# Recognizing a helical face of a Rap1a immunity protein

The site on this Rap1a immunity protein domain-containing protein, from Hyphomicrobiales, posed a problem of mixed chemistry. Its helices displayed aromatic rings beside charged side chains and exposed backbone, so an antibody Fv had to cover nonpolar surface while satisfying polar groups.

Target sequence: MTAGVVMEKMKPKELYSYVYGIVEGMAYARFRKDTVAAGAKTETGMTCIYNWFFSGNGKSYADITAAFRKYPEHGPPVIVAALIKKKCGE

Starting Fv: VH: EVQLLESGPGLVKPSQTLSLTCTVSGGSLSSFKTYSSWIRQHPGKGLEWIGYIFYSGTANYNPSLKSRVAMSVDTSKNQFSLTLSSVTAADTAVYYCARFVSILSPRAIWGQGTLVTVSS VL: DIQMTQSPSSLSASVGDRVTIACRASQSIEFFLNWYQQKPGKAPKLLIYADDYLDSGVPSRFSGSGSGTDFTLTISSVRPEDFATYFCQQLMRAPFTFGQGTKVDIK

Predicted complex (target, then binder):
């Protein structure tokens, strides 16, 4: 499913819940990746993602949907991952 | 059932620091992705958002108060706190603590409020 | 900062009347809007979140609508317990500002 299809077909709150799920999954995956690499519980990457998306309220969500409009041919997870990389590194 | 209760002095003298504590009962303050917030209501006026502290410890304050406000969390006491320095009569208000989880979550829970009067 | 402007500031209604309250944001807040009811001496109580979702236990005579910058709270048939002050709050961007309130009085 492409970002353009998601923007066309999903209702506003459905779209928010979809993006929420992507971000939450990526935050947890970052935690797992960082913890394995460090050999110890490492939350800094996950915390950066949560601070970006949740403590920033609706602004981060608006940035994501703007990126979906700009790159309608790309998958939503790819776009979200790029924004996370820009804010929180790899 | 989660409940919030504000506590602190009801009277504060000008130029002193106002300190308030919100005690959370029936649930954990350290709940994942929660916002712990302070809001005040001036006599006969509307509501003013003071700020929040996110579960991660990241704080965000109203720019109008940023130079005078600080917030903290004590997870061992299940409490979060507000300090407001250099108070004047303009800081007289009912102060509320509140918690919420997500914009799409109906768990916006408010305390009862506590009146703080700034007077000589 | 995003300014929230409510209208009217006050209104009078009889039991059974349809009441509408408007809230306007100075810039788009999409659906990041809450409505609260406040009775004298009490904390605000959440009625509606995300512009049109009813909080648990809120009567179905309350509804929210709108998008972007213009939002409406509607009480389809006012009851005695609905005479209160109503506030909107945007949650799009800090500071999470409130409207100035709308007092609904009995006629």
């Amino acid at each position: 499913m492409t970002a353009g299809v998601v923007m066309e077909k999903m209702k506003p709150k459905e779209l928010y819940s979809y993006v929420y799920g992507i971000v939450e999954g990526m935050a947890y995956a970052r935690f797992r990746k960082d913890t394995v690499a460090a050999g110890a519980k490492t939350e800094t990457g996950m915390t950066c993602i949560y601070n970006w998306f949740f403590s920033g309220n609706g602004k981060s969500y608006a940035d994501i949907t703007a990126a979906f409009r700009k790159y309608p041919e790309h998958g939503p997870p790819v776009i979200v991952a790029a924004l996370i990389k820009k804010k929180c590194g790899e | 059932e989660v409940q919030l209760l504000e506590s602190g002095p009801g009277l504060v003298k000008p130029s002193q620091t106002l300190s308030l504590t919100c005690t959370v009962s029936g649930g954990s303050l350290s709940s994942f992705k929660t916002y712990s917030s302070w809001i005040r209501q001036h006599p006969g006026k509307g509501l003013e958002w003071i700020g929040y502290i996110f579960y991660s410890g990241t704080a965000n304050y109203n720019p109008s108060l940023k130079s005078r406000v600080a917030m903290s969390v004590d997870t061992s006491k299940n409490q979060f706190s507000l300090t407001l320095s250099s108070v004047t009569a303009a800081d007289t208000a009912v102060y509320y603590c509140a918690r919420f989880v997500s914009i799409l979550s109906p768990r916006a829970i408010w305390g009862q409020g506590t009146l703080v009067t700034v007077s000589s | 900062d995003i300014q929230m402007t409510q209208s009217p500031s006050s209104l009078s209604a009889s039991v059974g009347d349809r009441v509408t309250i408007a809230c306007r944001a100075s810039q788009s807040i999409e659906f990041f809007l809450n409505w609260y009811q406040q009775k004298p001496g009490k904390a605000p109580k959440l009625l509606i979140y995300a512009d049109d979702y009813l909080d648990s236990g809120v009567p179905s005579r309350f509804s929210g609508s709108g998008s972007g910058t213009d939002f409406t709270l509607t009480i389809s048939s006012v009851r005695p317990e609905d005479f209160a002050t109503y506030f909107c709050q945007q949650l799009m961007r800090a500071p999470f500002t409130f409207g100035q309130g709308t007092k609904v009085d009995i006629k």

All structures and outcomes here were computed, and only experiments could confirm them. Numbering is sequential along each chain. Binder residues are marked VH or VL, and unmarked residues belong to the target. Each variant was built on the incumbent, the best design so far, and compared with it.

## VL D52E + VL L91H

VL D52 formed a salt bridge with K13, while VL L91 grazed N57 and G58. Swapping both ranked far lower. No reliable pose emerged, leaving it unclear whether the longer acid or the histidine was responsible.

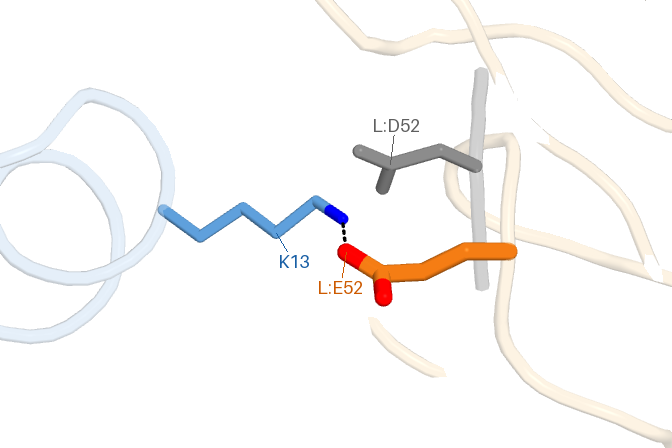
VL D52E beside K13, with the old side chain gray, the new one orange and the target blue. Each close-up shows one of several predicted models, with close polar atoms joined by dashes; the text counts only contacts that most of the models share.

## VH K33R

VH K33 hydrogen-bonded to Y20, paired with E24 and lay against F54. Arginine ranked lower. It kept the polar interactions but left F54, and VH Y35 lost its hold on F54 and S55. The larger head group may have unsettled that neighborhood in this background.

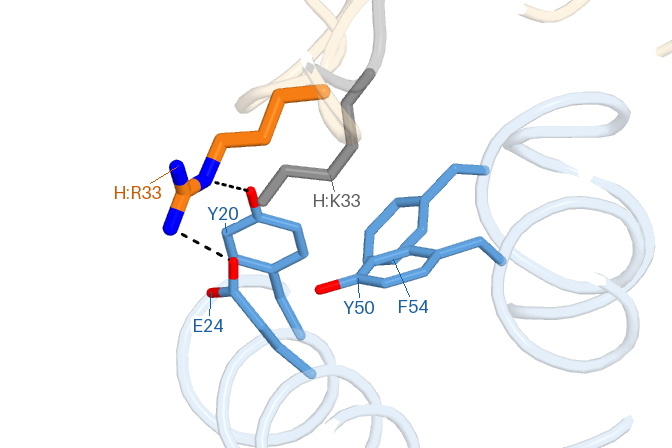
VH K33R with Y20, E24, Y50 and F54.

## VH F54Q

The ring of VH F54 rested on Y50, F54 and S55. Glutamine was much inferior by the score and gave no dependable pose. A flexible amide was probably a poor substitute against this aromatic patch.

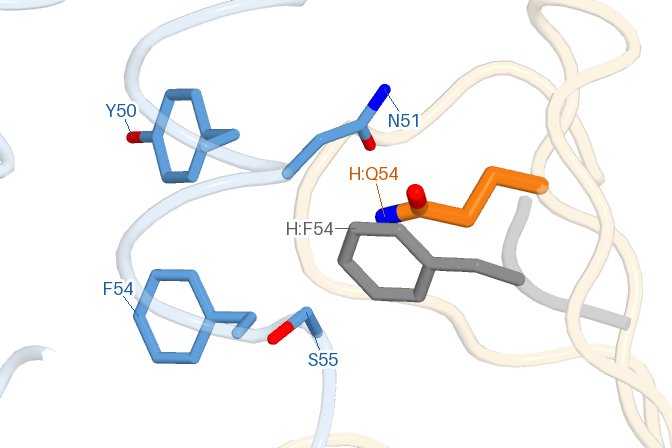
VH F54Q with Y50, N51, F54 and S55.

## VH F32Y

VH F32 leaned on Y50. Adding a hydroxyl left the ranking about level, and the incumbent stayed. Tyrosine reached M46 as well, and VL R93 met K59, but the VH K33 bond to Y20 and the VL D51 salt bridge to K13 disappeared. Gains and losses may have cancelled.

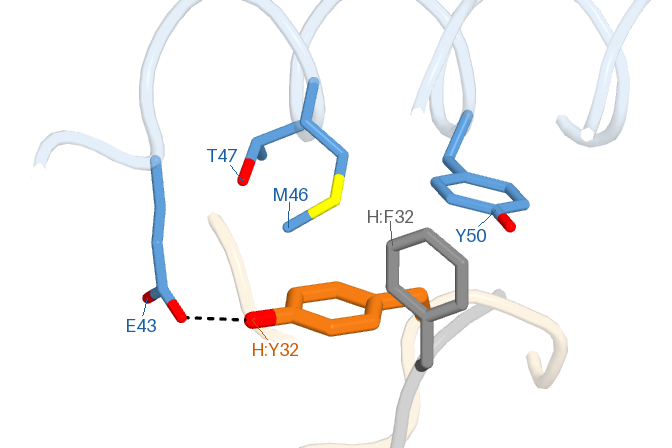
VH F32Y with E43, M46, T47 and Y50, the old binder laid onto the new pose.

## VH K33Q + VL L91I

This variant neutralized VH K33, the partner of Y20, E24 and F54, and shifted the branch point of VL L91, which brushed N57 and G58. It was expected to hurt greatly, and its pose was uncertain. Glutamine could not form a salt bridge with E24, a plausible cost, though neither swap was tested alone.

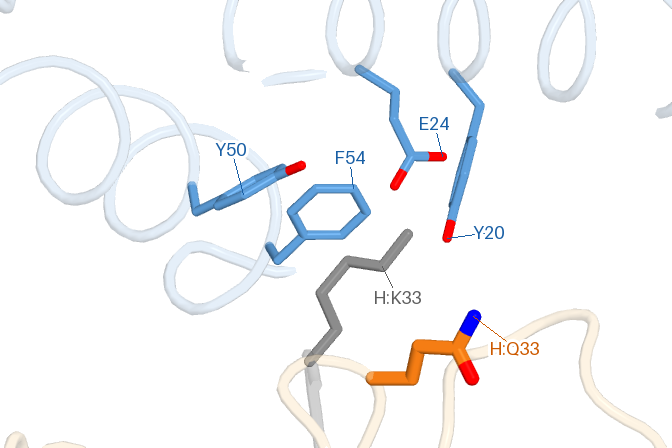
VH K33Q with Y20, E24, Y50 and F54, the variant laid onto the earlier design's pose.

## VL L91Q

Glutamine alone replaced VL L91 at the fringe of N57 and G58. The score hardly distinguished it from the incumbent, which was retained. The amide found no steady partner. Elsewhere, VH gained contacts with M46 and T47, perhaps offsetting losses at Y20, Y61 and K13.

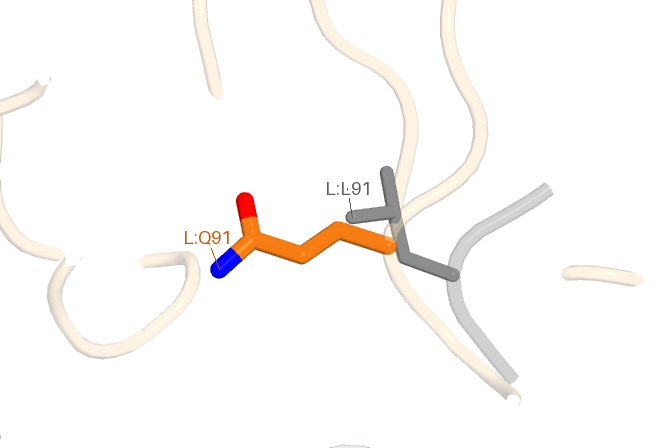
VL L91Q, with no target residue close enough to be drawn.

## VL F32T

VL F32 packed against Y16, G58 and Y61. The threonine variant ranked lower and could not be placed with confidence. Its short side chain presumably failed to fill the space beside those tyrosines.

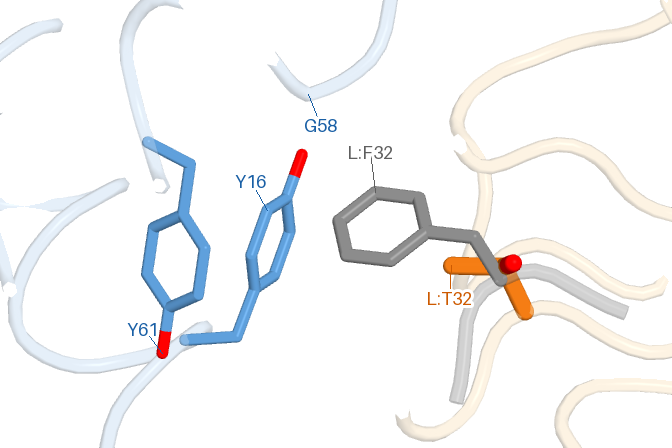
VL F32T with Y16, G58 and Y61.

## VL L91P

Proline took the place of VL L91 and its glancing contact with N57 and G58. It was inferior by the score. Proline made no lasting contact, while VL R93 and VL A94 gained backbone bonds to G56. VH K33 lost Y20, and both it and VH F54 left the target's F54, suggesting that a reshaped loop had shifted the Fv.

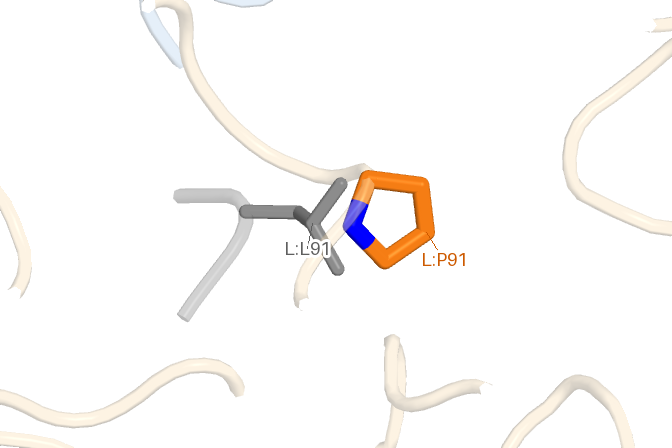
VL L91P, with no target residue near enough to show.

## VH Y35L

VH Y35 hydrogen-bonded to the backbone of F54 and covered F54 and S55. Leucine was expected to make little difference and was not kept. It only skimmed F54, and the VH S56 bond to N51 vanished too. The contacts did not explain this tolerance.

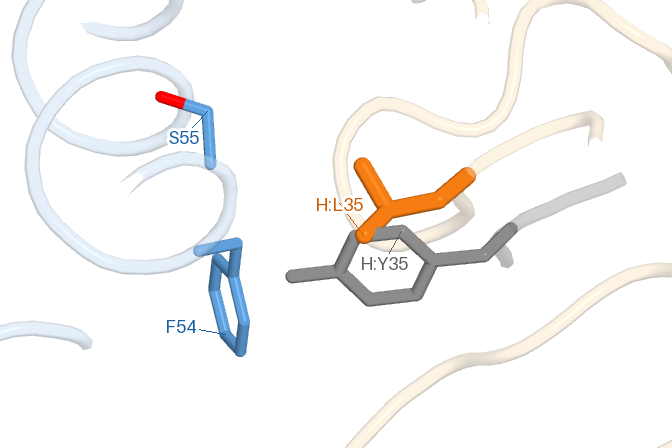
VH Y35L with F54 and S55.

## VH F32Y + VH L104F

VH F32 touched Y50, and VH L104 sat against K13 and Y16. Enlarging both ranked lower, with no trustworthy pose. Because VH F32Y alone had been neutral, suspicion fell on crowding by VH F104, although the combination could also have mattered.

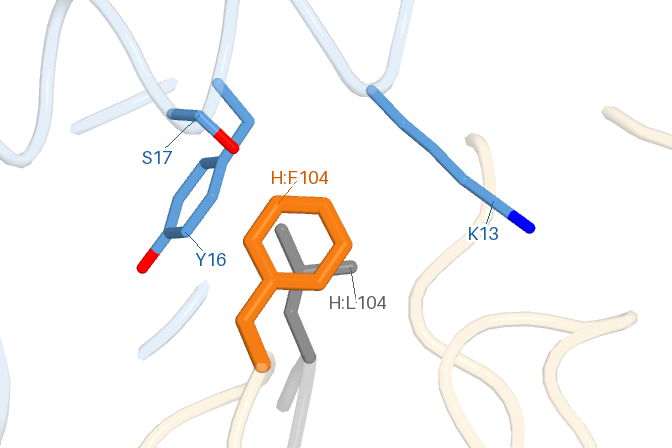
VH L104F with K13, Y16 and S17.

## VH Y35P + VL F96Y

VH Y35 engaged F54 and S55, while VL F96 lay on N57. Together the swaps were far inferior by the score, and the pose was unresolved. Since leucine had been tolerated at VH 35, losing the ring seemed an insufficient explanation. Proline may have distorted the backbone, or the added hydroxyl may have fitted poorly.

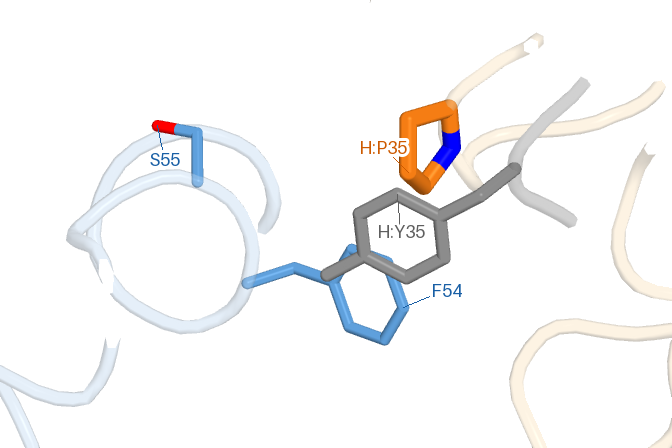
VH Y35P with F54 and S55.

## VL M92F

VL M92 packed on G58 and shared a backbone hydrogen bond with it. Phenylalanine ranked higher and entered the incumbent. Backbone bonding extended to K59, and packing to A62. VH Y55 also met Y50, though VL D51 lost K13. The small side chains of this helix probably left room for a flat ring to settle.

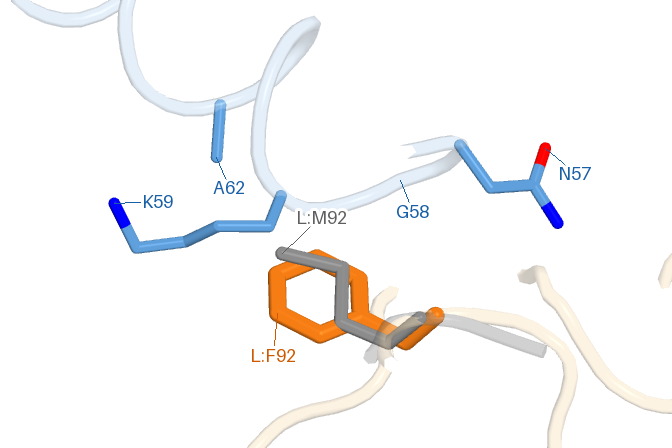
VL M92F with N57, G58, K59 and A62.

## VL F31M + VL R93H

VL F31 covered P12, K13 and Y16, whereas VL R93 scarcely reached K59. The pair of swaps was expected to hurt. Methionine gave up P12, histidine merely brushed N57 and K59, and VH contacts with F54 and Y50 lapsed as one with M46 appeared. Losing the ring against proline was a possible cause, but it was not isolated.

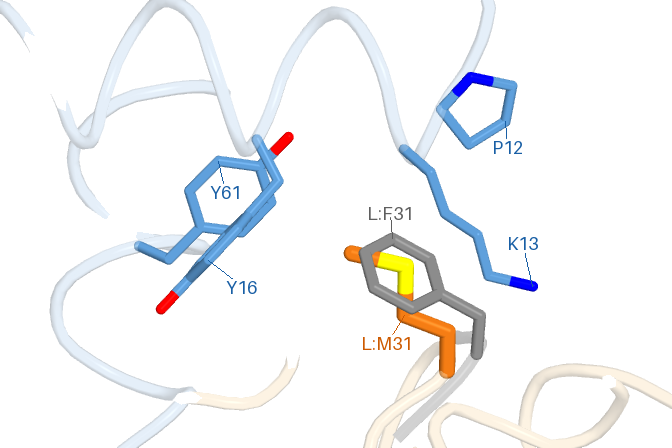
VL F31M with P12, K13, Y16 and Y61.

## VL L91N

VL L91, still marginal to N57 and G58, became asparagine. This variant ranked lower. It had no stable target contact, and VH Y55 slipped off Y50. Glutamine had been tolerated in the earlier background, so side-chain length or local loop shape may have mattered more than polarity.

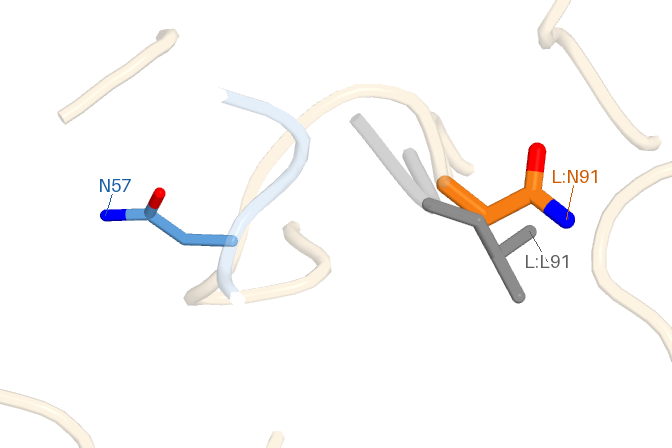
VL L91N beside N57.

## VH K33R + VL Y53D

VH K33 engaged Y20, E24 and F54, and VL Y53 packed on K13. The double swap was superior by the score, and both changes were carried forward. Aspartate formed a salt bridge with K13, while arginine this time kept all of lysine's partners. VH S102 gained F54 and VH L104 gained S17, though VH Y55 left Y50.

The new charge pair was an attractive explanation, since arginine alone had ranked lower. That test preceded VL M92F, however, so the credit could not be divided.

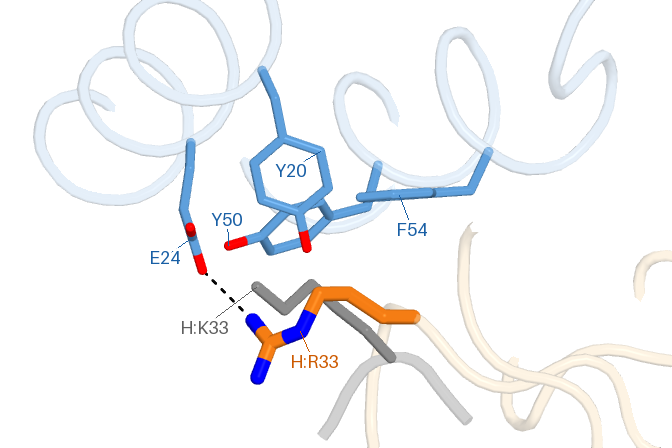
VH K33R with Y20, E24, Y50 and F54.

## VL R93D

VL R93 now lay against K59, placing like charges together. Aspartate was expected to help, and the variant became the incumbent. It still packed on K59, without a salt bridge, while VH L104 traded S17 for K13. Relief of charge repulsion was the likely benefit.

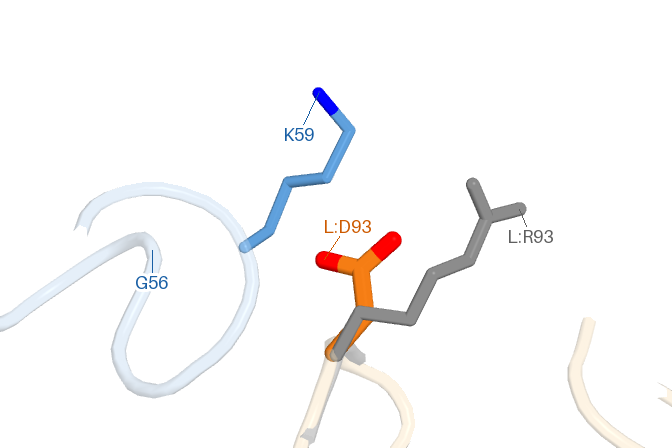
VL R93D with G56 and K59.

## VH F32L

Leucine replaced the VH F32 ring on Y50. The ranking was essentially unchanged, so phenylalanine remained. Leucine touched M46 and Y50, and VH F54 reached T47, but VH Y35 moved from F54 to S55 and G56, and VH T58 lost its bond to N51. As with tyrosine, contacts seemed to be redistributed without net gain.

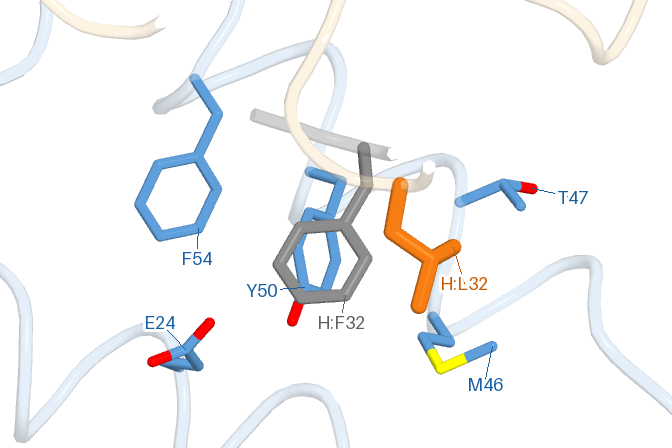
VH F32L with E24, M46, T47, Y50 and F54.

## The design with VH K33R + VL Y53D + VL M92F + VL R93D

The best design overall carried these four swaps. It ranked far higher than the start, and its interface was predicted with confidence.

Final Fv: VH: EVQLLESGPGLVKPSQTLSLTCTVSGGSLSSFRTYSSWIRQHPGKGLEWIGYIFYSGTANYNPSLKSRVAMSVDTSKNQFSLTLSSVTAADTAVYYCARFVSILSPRAIWGQGTLVTVSS VL: DIQMTQSPSSLSASVGDRVTIACRASQSIEFFLNWYQQKPGKAPKLLIYADDDLDSGVPSRFSGSGSGTDFTLTISSVRPEDFATYFCQQLFDAPFTFGQGTKVDIK

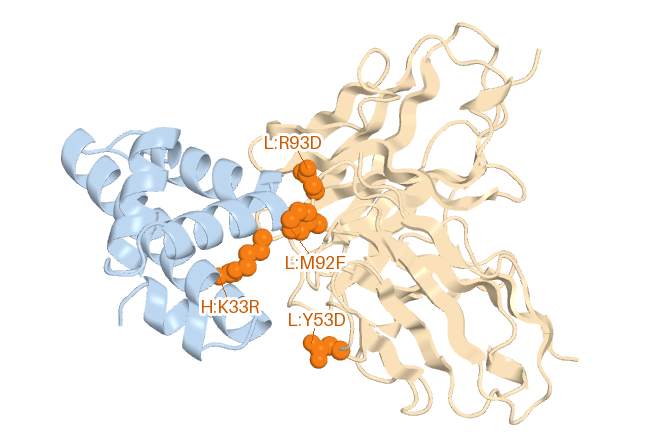
The final complex, with the target pale blue, the binder pale orange and the changed side chains as orange spheres.

## What this target wants from a binder

The predictions favored complementary charge: aspartates at VL 52 and VL 53 around K13, aspartate at VL 93 beside K59, and a basic residue at VH 33 facing E24. Arginine ranked higher there only in combination.

They also favored aromatic rings at VH 54 near Y50 through S55, at VL 32 against Y16 and Y61, and at VL 92 over G58 and A62. VL F31 and VH L104 covered K13 and Y16, and VL F96 covered N57, though the case for keeping them came from paired swaps. VH Y35, VH Y52 and VH T58 supplied hydrogen bonds to F54, S55 and N51.

VH 32 tolerated tyrosine or leucine, and VH 35 tolerated leucine. The computed results argued against small or polar replacements for the rings at VH 54 and VL 32, against arginine beside K59, and against proline or asparagine at VL 91, a position that mattered despite its sparse contacts.